Substitutions in a nanobody against PrtN

A phenylalanine on a helix of PrtN, the pyocin activator protein from Alteromonadales, sits at the centre of the site this nanobody covers, flanked by tyrosines and a tryptophan. All structures and binding effects described here come from computation, and none has been measured.

Target sequence: MSNRIKNQVSTTLQSLKEEFNETLFVRLDRISERYLGMKTATAKRRAGECALPFPVSRLNDSQKSPYVVQLTVLADYIDNRFRADYDEWKKAQYAN

Starting nanobody: QVQLQESGGGLVQAGGSLRLSCAASGTTFSNYVMGWYRQAPGKERELVAGILFTGIALYADSVKSRFTISRDNAKNTVYLQMNSLKPEDTAVYYCAARRFGDKSVGYWGQGTQVTVSS

Structure prediction before any mutation:
Amino acid sequence: MSNRIKNQVSTTLQSLKEEFNETLFVRLDRISERYLGMKTATAKRRAGECALPFPVSRLNDSQKSPYVVQLTVLADYIDNRFRADYDEWKKAQYAN
Amino acid sequence: QVQLQESGGGLVQAGGSLRLSCAASGTTFSNYVMGWYRQAPGKERELVAGILFTGIALYADSVKSRFTISRDNAKNTVYLQMNSLKPEDTAVYYCAARRFGDKSVGYWGQGTQVTVSS
């Protein structure tokens, strides 16, 4: 079980590296709609409230600097969310 | 218009193999989780396998190690390779698509019958 989870995180990280050109960090506004399902303004507000499901930081110490997230952190979030969602779907098991 | 179309079902002897295909059209599924469900006569529809857009896959315990889900983004197609088939695998198999993070399936295929004889 744990080895499968580690492999899945590795695969997702590799996919994200391809999408974001091997960067270590990615701007929150580039991932909020696709991976969080929220508009960029909402994601930014939640970042300021520490209400996102993963830690974010500012690129620089400036208050105007954009929020960023480590690519490894994003990969972990995606895989953990997928696993949690899958477990919920097993319980439901019905077309609606 | 988004559509999912299954193919590859049929009759096979126990121990045999089948490969199901699900062709998607009408949009790209770049942020979708694709999956396969099955429903045997008189039973509830059950989740068999799911695959994230990054290629990470999860399986029901009953099919683990025997079934492999994969996706070909260039062909917008999802596959289910079914090996070591058992009579209890007999069911209608449905392709399903749901957006990452959504609680419910957004699109269903029409289903394809798989029958495993003893």
């Amino acid at each position: 079980m744990s080895n499968r989870i580690k492999n899945q995180v590795s695969t997702t990280l590799q996919s994200l590296k391809e999408e974001f050109n091997e960067t270590l960090f990615v701007r929150l506004d580039r991932i909020s709609e696709r991976y969080l399902g929220m508009k960029t303004a909402t994601a930014k507000r939640r970042a300021g409230e520490c209400a996102l499901p993963f830690p974010v930081s500012r690129l620089n110490d400036s208050q105007k600097s954009p929020y960023v997230v480590q690519l490894t952190v994003l990969a972990d979030y995606i895989d953990n969310r997928f696993r949690a969602d899958y477990d919920e779907w097993k319980k439901a098991q019905y077309a609606n | 218009q988004v559509q999912l179309q299954e193919s590859g079902g049929g009759l096979v002897q126990a121990g045999g193999s089948l490969r199901l295909s699900c062709a998607a059209s009408g949009t790209t599924f770049s942020n979708y989780v694709m999956g396969w469900y099955r429903q045997a006569p008189g039973k509830e529809r059950e989740l068999v396998a799911g695959i994230l857009f990054t290629g990470i896959a999860l399986y029901a315990d009953s099919v683990k190690s025997r079934f492999t889900i994969s996706r070909d983004n260039a062909k917008n197609t999802v596959y289910l390779q079914m090996n070591s088939l058992k009579p209890e695998d007999t069911a209608v198999y449905y392709c399903a698509a749901r957006r990452f993070g959504d609680k419910s399936v957004g699109y269903w295929g029409q289903g394809t019958q798989v029958t495993v004889s003893s």

That phenylalanine is the target's Phe82. Numbering runs sequentially along each chain, without an antibody scheme. Substitutions are always in the binder, and the residues they touch belong to the target. Each variant is built on the running best, initially the starting nanobody.

1. M34F/L58F/F100V spans all three CDRs. Met34 has no steady target contact, Leu58 rests against the target's Phe82, Arg83 and Tyr86, and Phe100 against Ile78, Arg81 and Phe82. At first pass, the trio seems to hurt predicted binding badly. No reliable pose emerges. Valine may underfill the space at 100, though any of the three could be responsible.

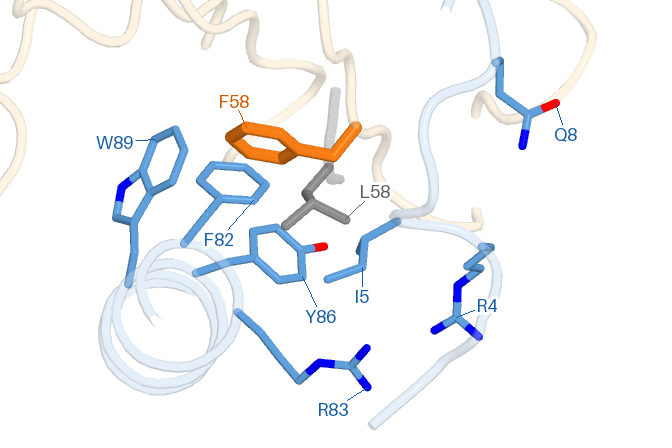
L58F near the target's Phe82, Arg83 and Tyr86, with the old side chain gray, the new one orange and target residues blue. Only one of the repeated predictions is pictured each time, with dashes for its possible hydrogen bonds; the text counts only contacts that most of the models share.

2. L52Y/I56V/L58V alters CDR2, where Leu52, Ile56 and Leu58 all touch the target's Phe82, and Ile56 also reaches Gln8 and Thr11. After these substitutions, the binder is predicted to hold on far more loosely than the running best does. Its placement is uncertain. Enlarging one side chain while shortening two may spoil their shared fit around the ring.

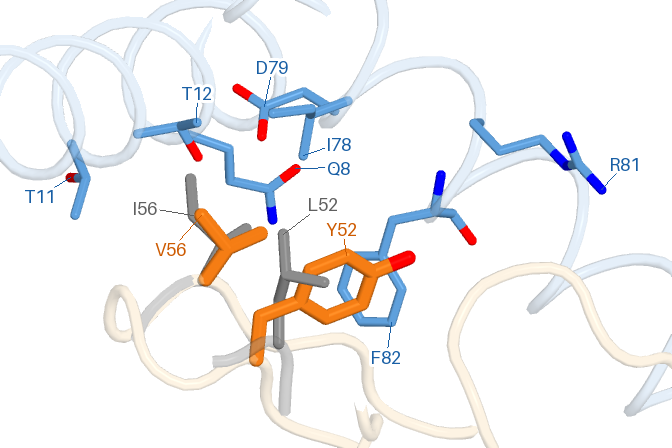
I56V and L52Y overlaid on the earlier design's pose, near the target's Thr11, Ile78 and Phe82.

3. S30G/R98Y/G101R replaces Ser30 in CDR1, whose backbone hydrogen-bonds to the target's Arg34, and two CDR3 residues: Arg98, lying against Trp89, and Gly101, whose backbone bonds to Arg81. The combination probably impairs binding severely, by the modelling. With no dependable pose, one can only suspect causes, such as repulsion between the new arginine and the target's Arg81.

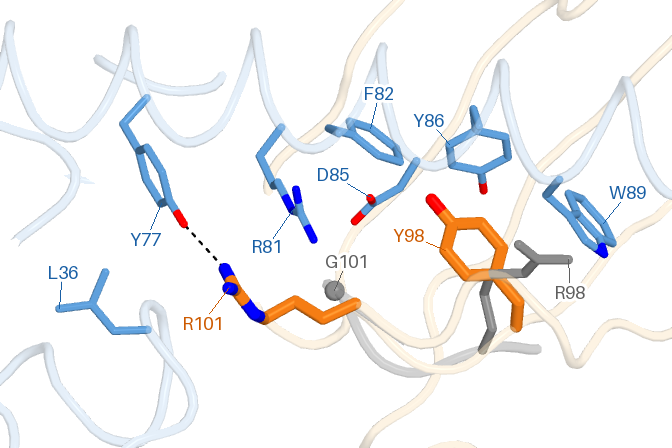
G101R and R98Y near the target's Arg81, Asp85 and Trp89.

4. I56T/A57L/G101W changes Ile56, which contacts the target's Gln8, Thr11 and Phe82, Ala57, which grazes Gln8, and Gly101, bonded to Arg81. This renders the binder less potent in predicted binding. The new contacts are unresolved, so the loss has no clear explanation. The starting nanobody remains the running best.

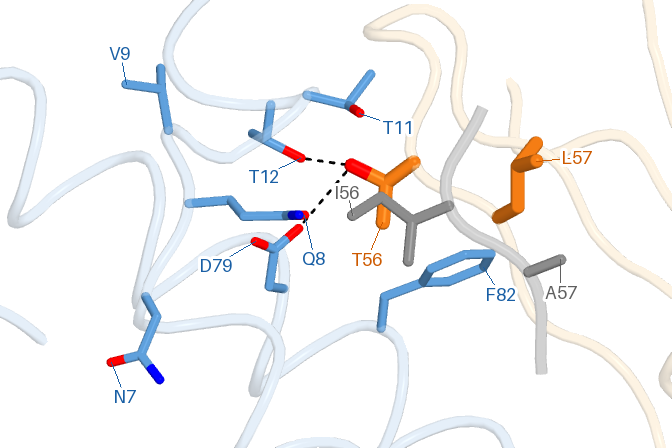
I56T and A57L near the target's Gln8, Thr11 and Phe82.

5. I56N/F100W/G106I revisits Ile56, beside the target's Gln8, Thr11 and Phe82, and Phe100, against Ile78, Arg81 and Phe82. Gly106 in CDR3 has no steady partner. A quick look suggests the set helps predicted binding. Asn56 hydrogen-bonds to Asp79, Trp100 keeps the old packing and bonds to the backbone of Tyr35, and Ile106 meets Tyr94, although the binder's Gly101 loses its bond to Arg81. Tryptophan offers both a broad ring and a hydrogen-bond donor, which plausibly suits this spot, but the credit cannot be divided. All three are carried forward.

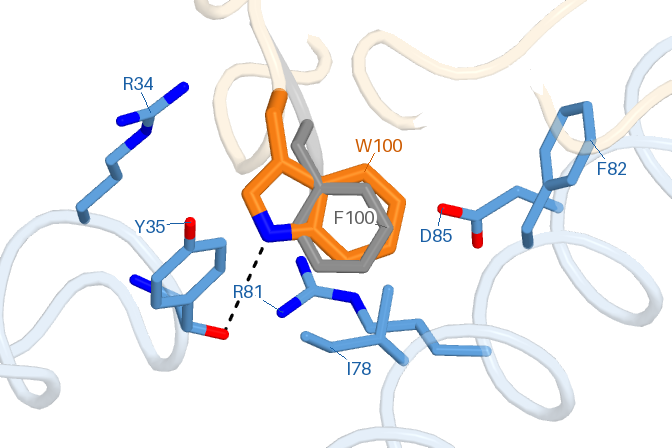
F100W among the target's Tyr35, Ile78, Arg81 and Phe82.

6. V33R/T54S/G101T alters Val33 in CDR1, which lies against the target's Phe82 and Trp89. It also changes Thr54 in CDR2, which bonds to Thr12 and touches Ser15, and Gly101, now only brushing Arg81. Afterwards, the modelled grip is much looser than that of the running best. No clear pose forms. A long, charged arginine may fit poorly where valine nestles against aromatic rings.

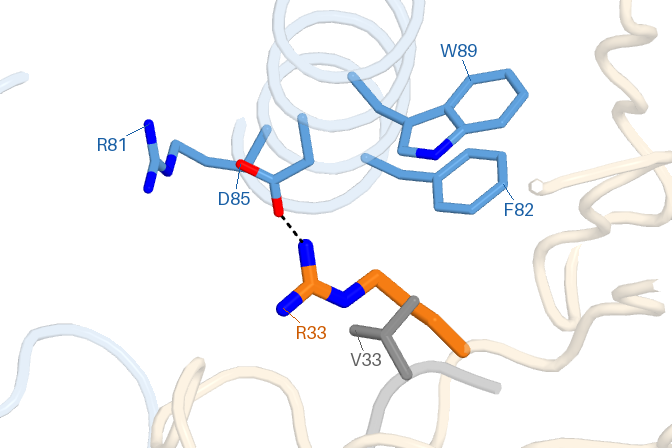
V33R near the target's Phe82 and Trp89.

7. F53L/G55R/I106P replaces Phe53 in CDR2, resting on the target's Tyr35, Gly55, just touching Thr11, and Ile106, against Tyr94. Computation says this probably impairs binding greatly. The complex is unresolved. Losing an aromatic contact could matter, as could restricting two loops by removing glycine and adding proline.

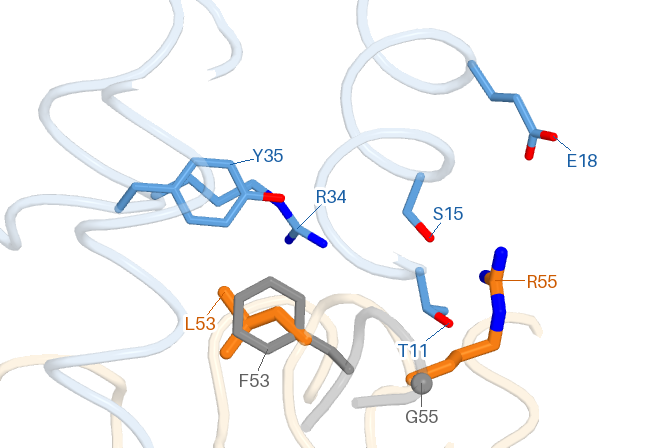
F53L and G55R near the target's Thr11, Ser15 and Tyr35.

8. G55S adds a small side chain to CDR2, where Gly55 makes only glancing contact with the target's Thr11. It renders the binder far less potent in predicted binding, with no trustworthy pose. So faint a contact does not explain the loss. The loop may need a backbone shape that glycine adopts easily, which would also fit the variant containing G55R.

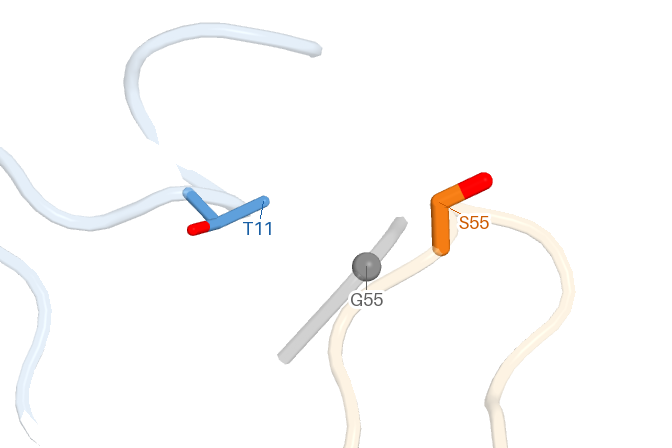
G55S beside the target's Thr11.

9. V33F/L52W/W100E changes three neighbours of the target's Phe82. Val33 also touches Trp89, while Trp100 contacts Ile78 and Arg81 and bonds to Tyr35. On a quick pass, predicted binding seems badly hurt. The binder has no settled placement. Larger rings at 33 and 52 may crowd Phe82, and glutamate puts a charge where a ring provided packing.

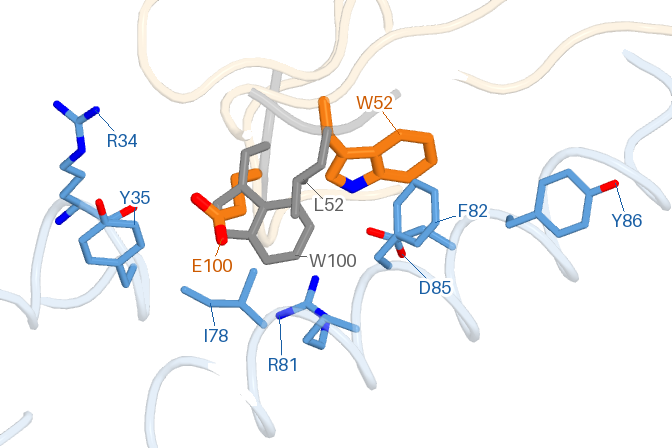
W100E and L52W near the target's Ile78, Arg81 and Phe82.

10. L58F now comes alone, replacing the leucine that sits against the target's Phe82, Arg83 and Tyr86. After it, the binder is expected to hold on far more loosely than the running best does. No convincing pose results. Both residues are hydrophobic, so shape is the likelier problem. This substitution might also suffice to explain the first variant.

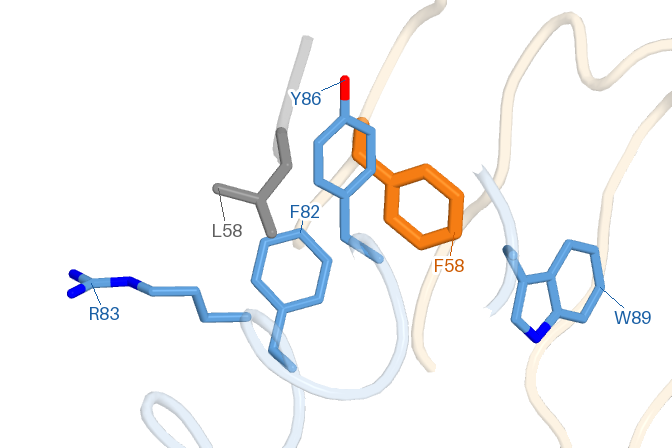
L58F near the target's Phe82, Arg83 and Tyr86.

11. L58Y offers the same patch of the target, Phe82, Arg83 and Tyr86, a ring with a hydroxyl. It probably impairs binding sharply, according to the prediction. The pose is again uncertain, and the added capacity for hydrogen bonding apparently does not compensate for losing leucine's shape.

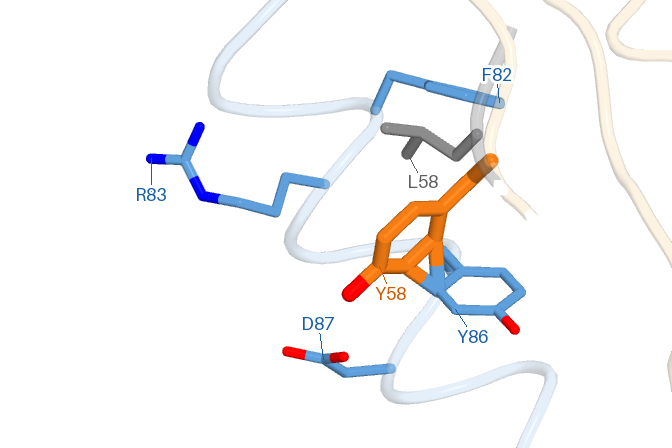
L58Y near the target's Phe82, Arg83, Tyr86 and Asp87.

12. L58W puts the largest side chain in place of leucine against the target's Phe82, Arg83 and Tyr86. It leaves the binder much less potent in modelled binding, without a reliable pose. The aromatic substitutions agree, suggesting that this position accommodates flat, rigid rings poorly.

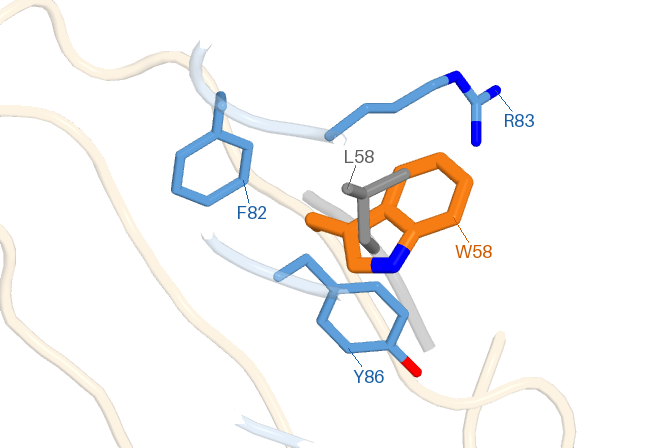
L58W beside the target's Phe82, Arg83 and Tyr86.

13. F53I/T54I/L58I places isoleucines along CDR2. Phe53 contacts the target's Tyr35, Thr54 bonds to Thr12, and Leu58 meets Phe82, Arg83 and Tyr86. At first glance, the set seems very harmful to predicted binding. No pose is secure. Isoleucine cannot supply threonine's hydroxyl, and it branches closer to the backbone than leucine does. Either difference could contribute.

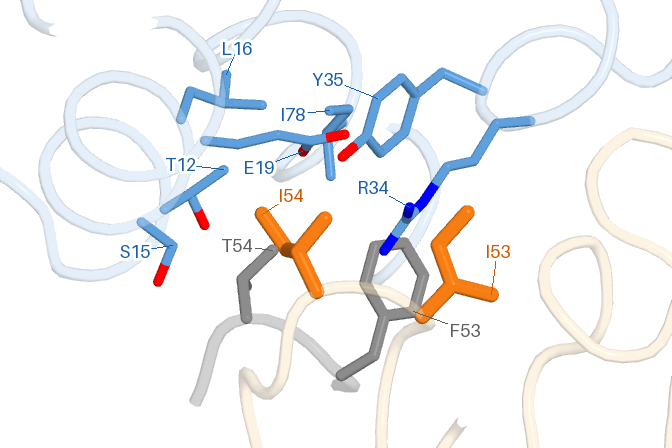
T54I and F53I near the target's Thr12, Ser15 and Tyr35.

14. G55L/L58H/R98L changes Gly55, grazing the target's Thr11, and Leu58, against Phe82, Arg83 and Tyr86. It also replaces Arg98, which touches Trp89 and now hydrogen-bonds to Tyr94. After this, the computed hold is far looser than that of the running best. The contacts are unresolved. Positions 55 and 58 have each proved sensitive alone, so little can be inferred about 98.

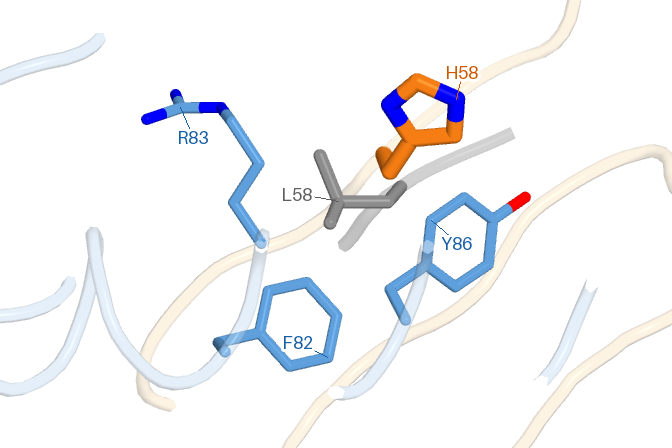
L58H near the target's Phe82, Arg83 and Tyr86.

15. G101I gives a branched hydrophobic side chain to a CDR3 position that scarcely touches the target's Arg81. It probably improves binding, as modelled. Ile101 settles against the target's Gly37, the backbone of the binder's Trp100 bonds to Arg81, and the binder's Lys103 forms salt bridges with Asp85 and Glu88. Isoleucine may both add packing and steady the loop. Earlier substitutions here came with others, which could have masked any benefit. G101I joins the running best.

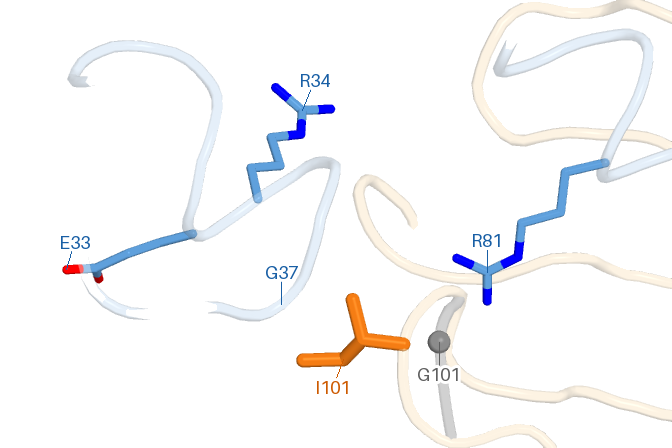
G101I near the target's Arg34, Gly37 and Arg81.

16. F53N/A57Y/Y59R alters Phe53, against the target's Tyr35, and two CDR2 residues with faint contacts, Ala57 to Phe82 and Tyr59 to Tyr86. It renders the binder far less potent in predicted binding. No dependable pose appears. Asparagine may be too small and polar to cover Tyr35, though its companions could equally be at fault.

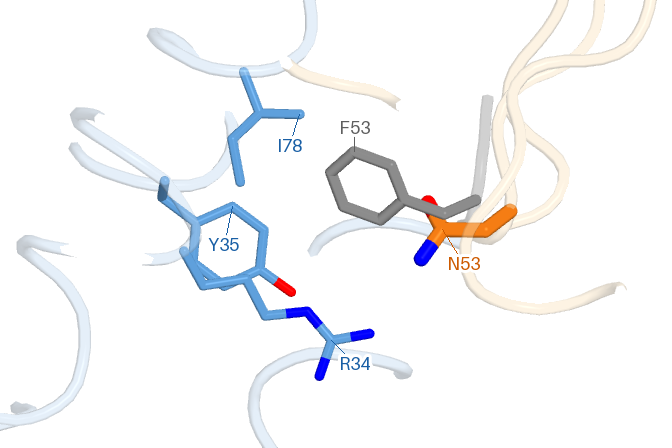
F53N near the target's Arg34, Tyr35 and Ile78.

17. F53L/A57G/I106L again replaces the ring lying on the target's Tyr35. Ala57 grazes Phe82, and Ile106 now only brushes Tyr94. A quick pass suggests heavy damage to predicted binding, and the pose is uncertain. Every variant lacking Phe53 has fared poorly, which hints that its ring matters, although none changes it alone.

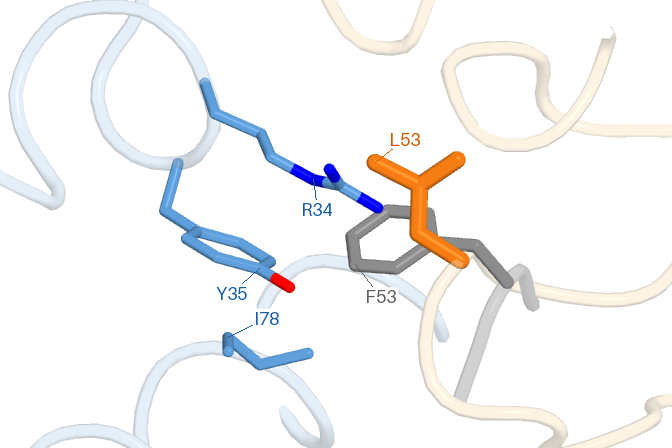
F53L beside the target's Tyr35 and Ile78.

18. N31D/L52I/K103T changes Asn31 in CDR1, hydrogen-bonded to the target's Arg34, Leu52, against Phe82, and Lys103, paired with Asp85 and Glu88. After these substitutions, the binder is predicted to hold on more tightly than the running best does. Asp31 only grazes Arg34, Ile52 keeps the Phe82 contact, and Thr103 lies against Trp89, while the binder's Asn56 stops touching Phe82. The contacts do not readily explain the gain, since polar bonds are lost, though new packing on Trp89 may help. All three are kept.

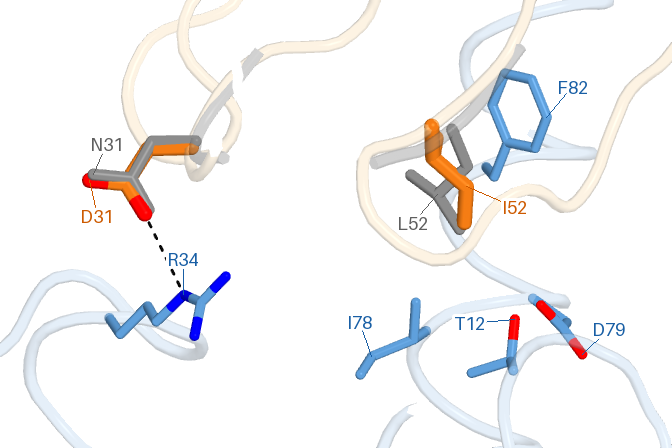
L52I and N31D near the target's Arg34, Ile78 and Phe82.

This last variant is the overall best. It carries N31D/L52I/I56N/F100W/G101I/K103T/G106I, has a confidently modelled interface, and is predicted to bind far better than the starting nanobody.

Final nanobody: QVQLQESGGGLVQAGGSLRLSCAASGTTFSDYVMGWYRQAPGKERELVAGIIFTGNALYADSVKSRFTISRDNAKNTVYLQMNSLKPEDTAVYYCAARRWIDTSVIYWGQGTQVTVSS

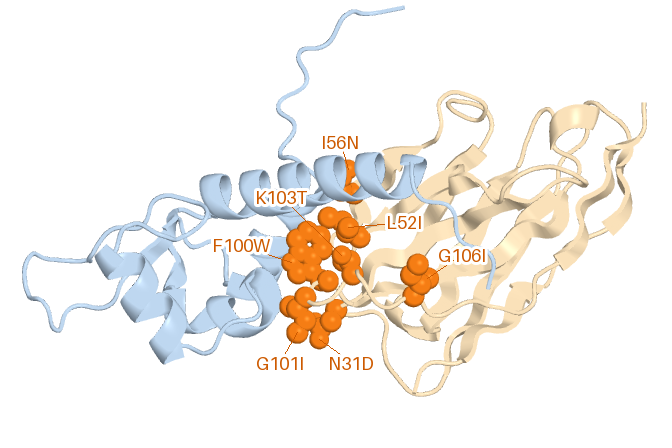
The final complex, with the target pale blue, the binder pale orange and side chains that differ from the start as orange spheres.

The predictions favor a closely fitted hydrophobic surface around the target's Phe82, Tyr86 and Trp89. The binder supplies it with aliphatic side chains: Val33, Leu47, leucine or isoleucine at 52, and especially Leu58. In CDR3, they favor isoleucine at 101 against the target's Gly37. With less certain individual credit, they also favor tryptophan at 100 against Tyr35, Ile78, Arg81 and Phe82, and isoleucine at 106 against Tyr94.

Around this core, the favored design keeps Phe53 on the target's Tyr35, sets Arg98 and Thr103 against Trp89, and uses small polar side chains for hydrogen bonds, Thr54 to Thr12 and Asn56 to Asp79. Salt bridges from binder position 103 appear dispensable.

The clearest things to avoid are aromatic rings at binder position 58 and the replacement of Gly55, even by serine. Combined substitutions also caution against bulk at 33 or 52 and against removing the rings at 53 or 100.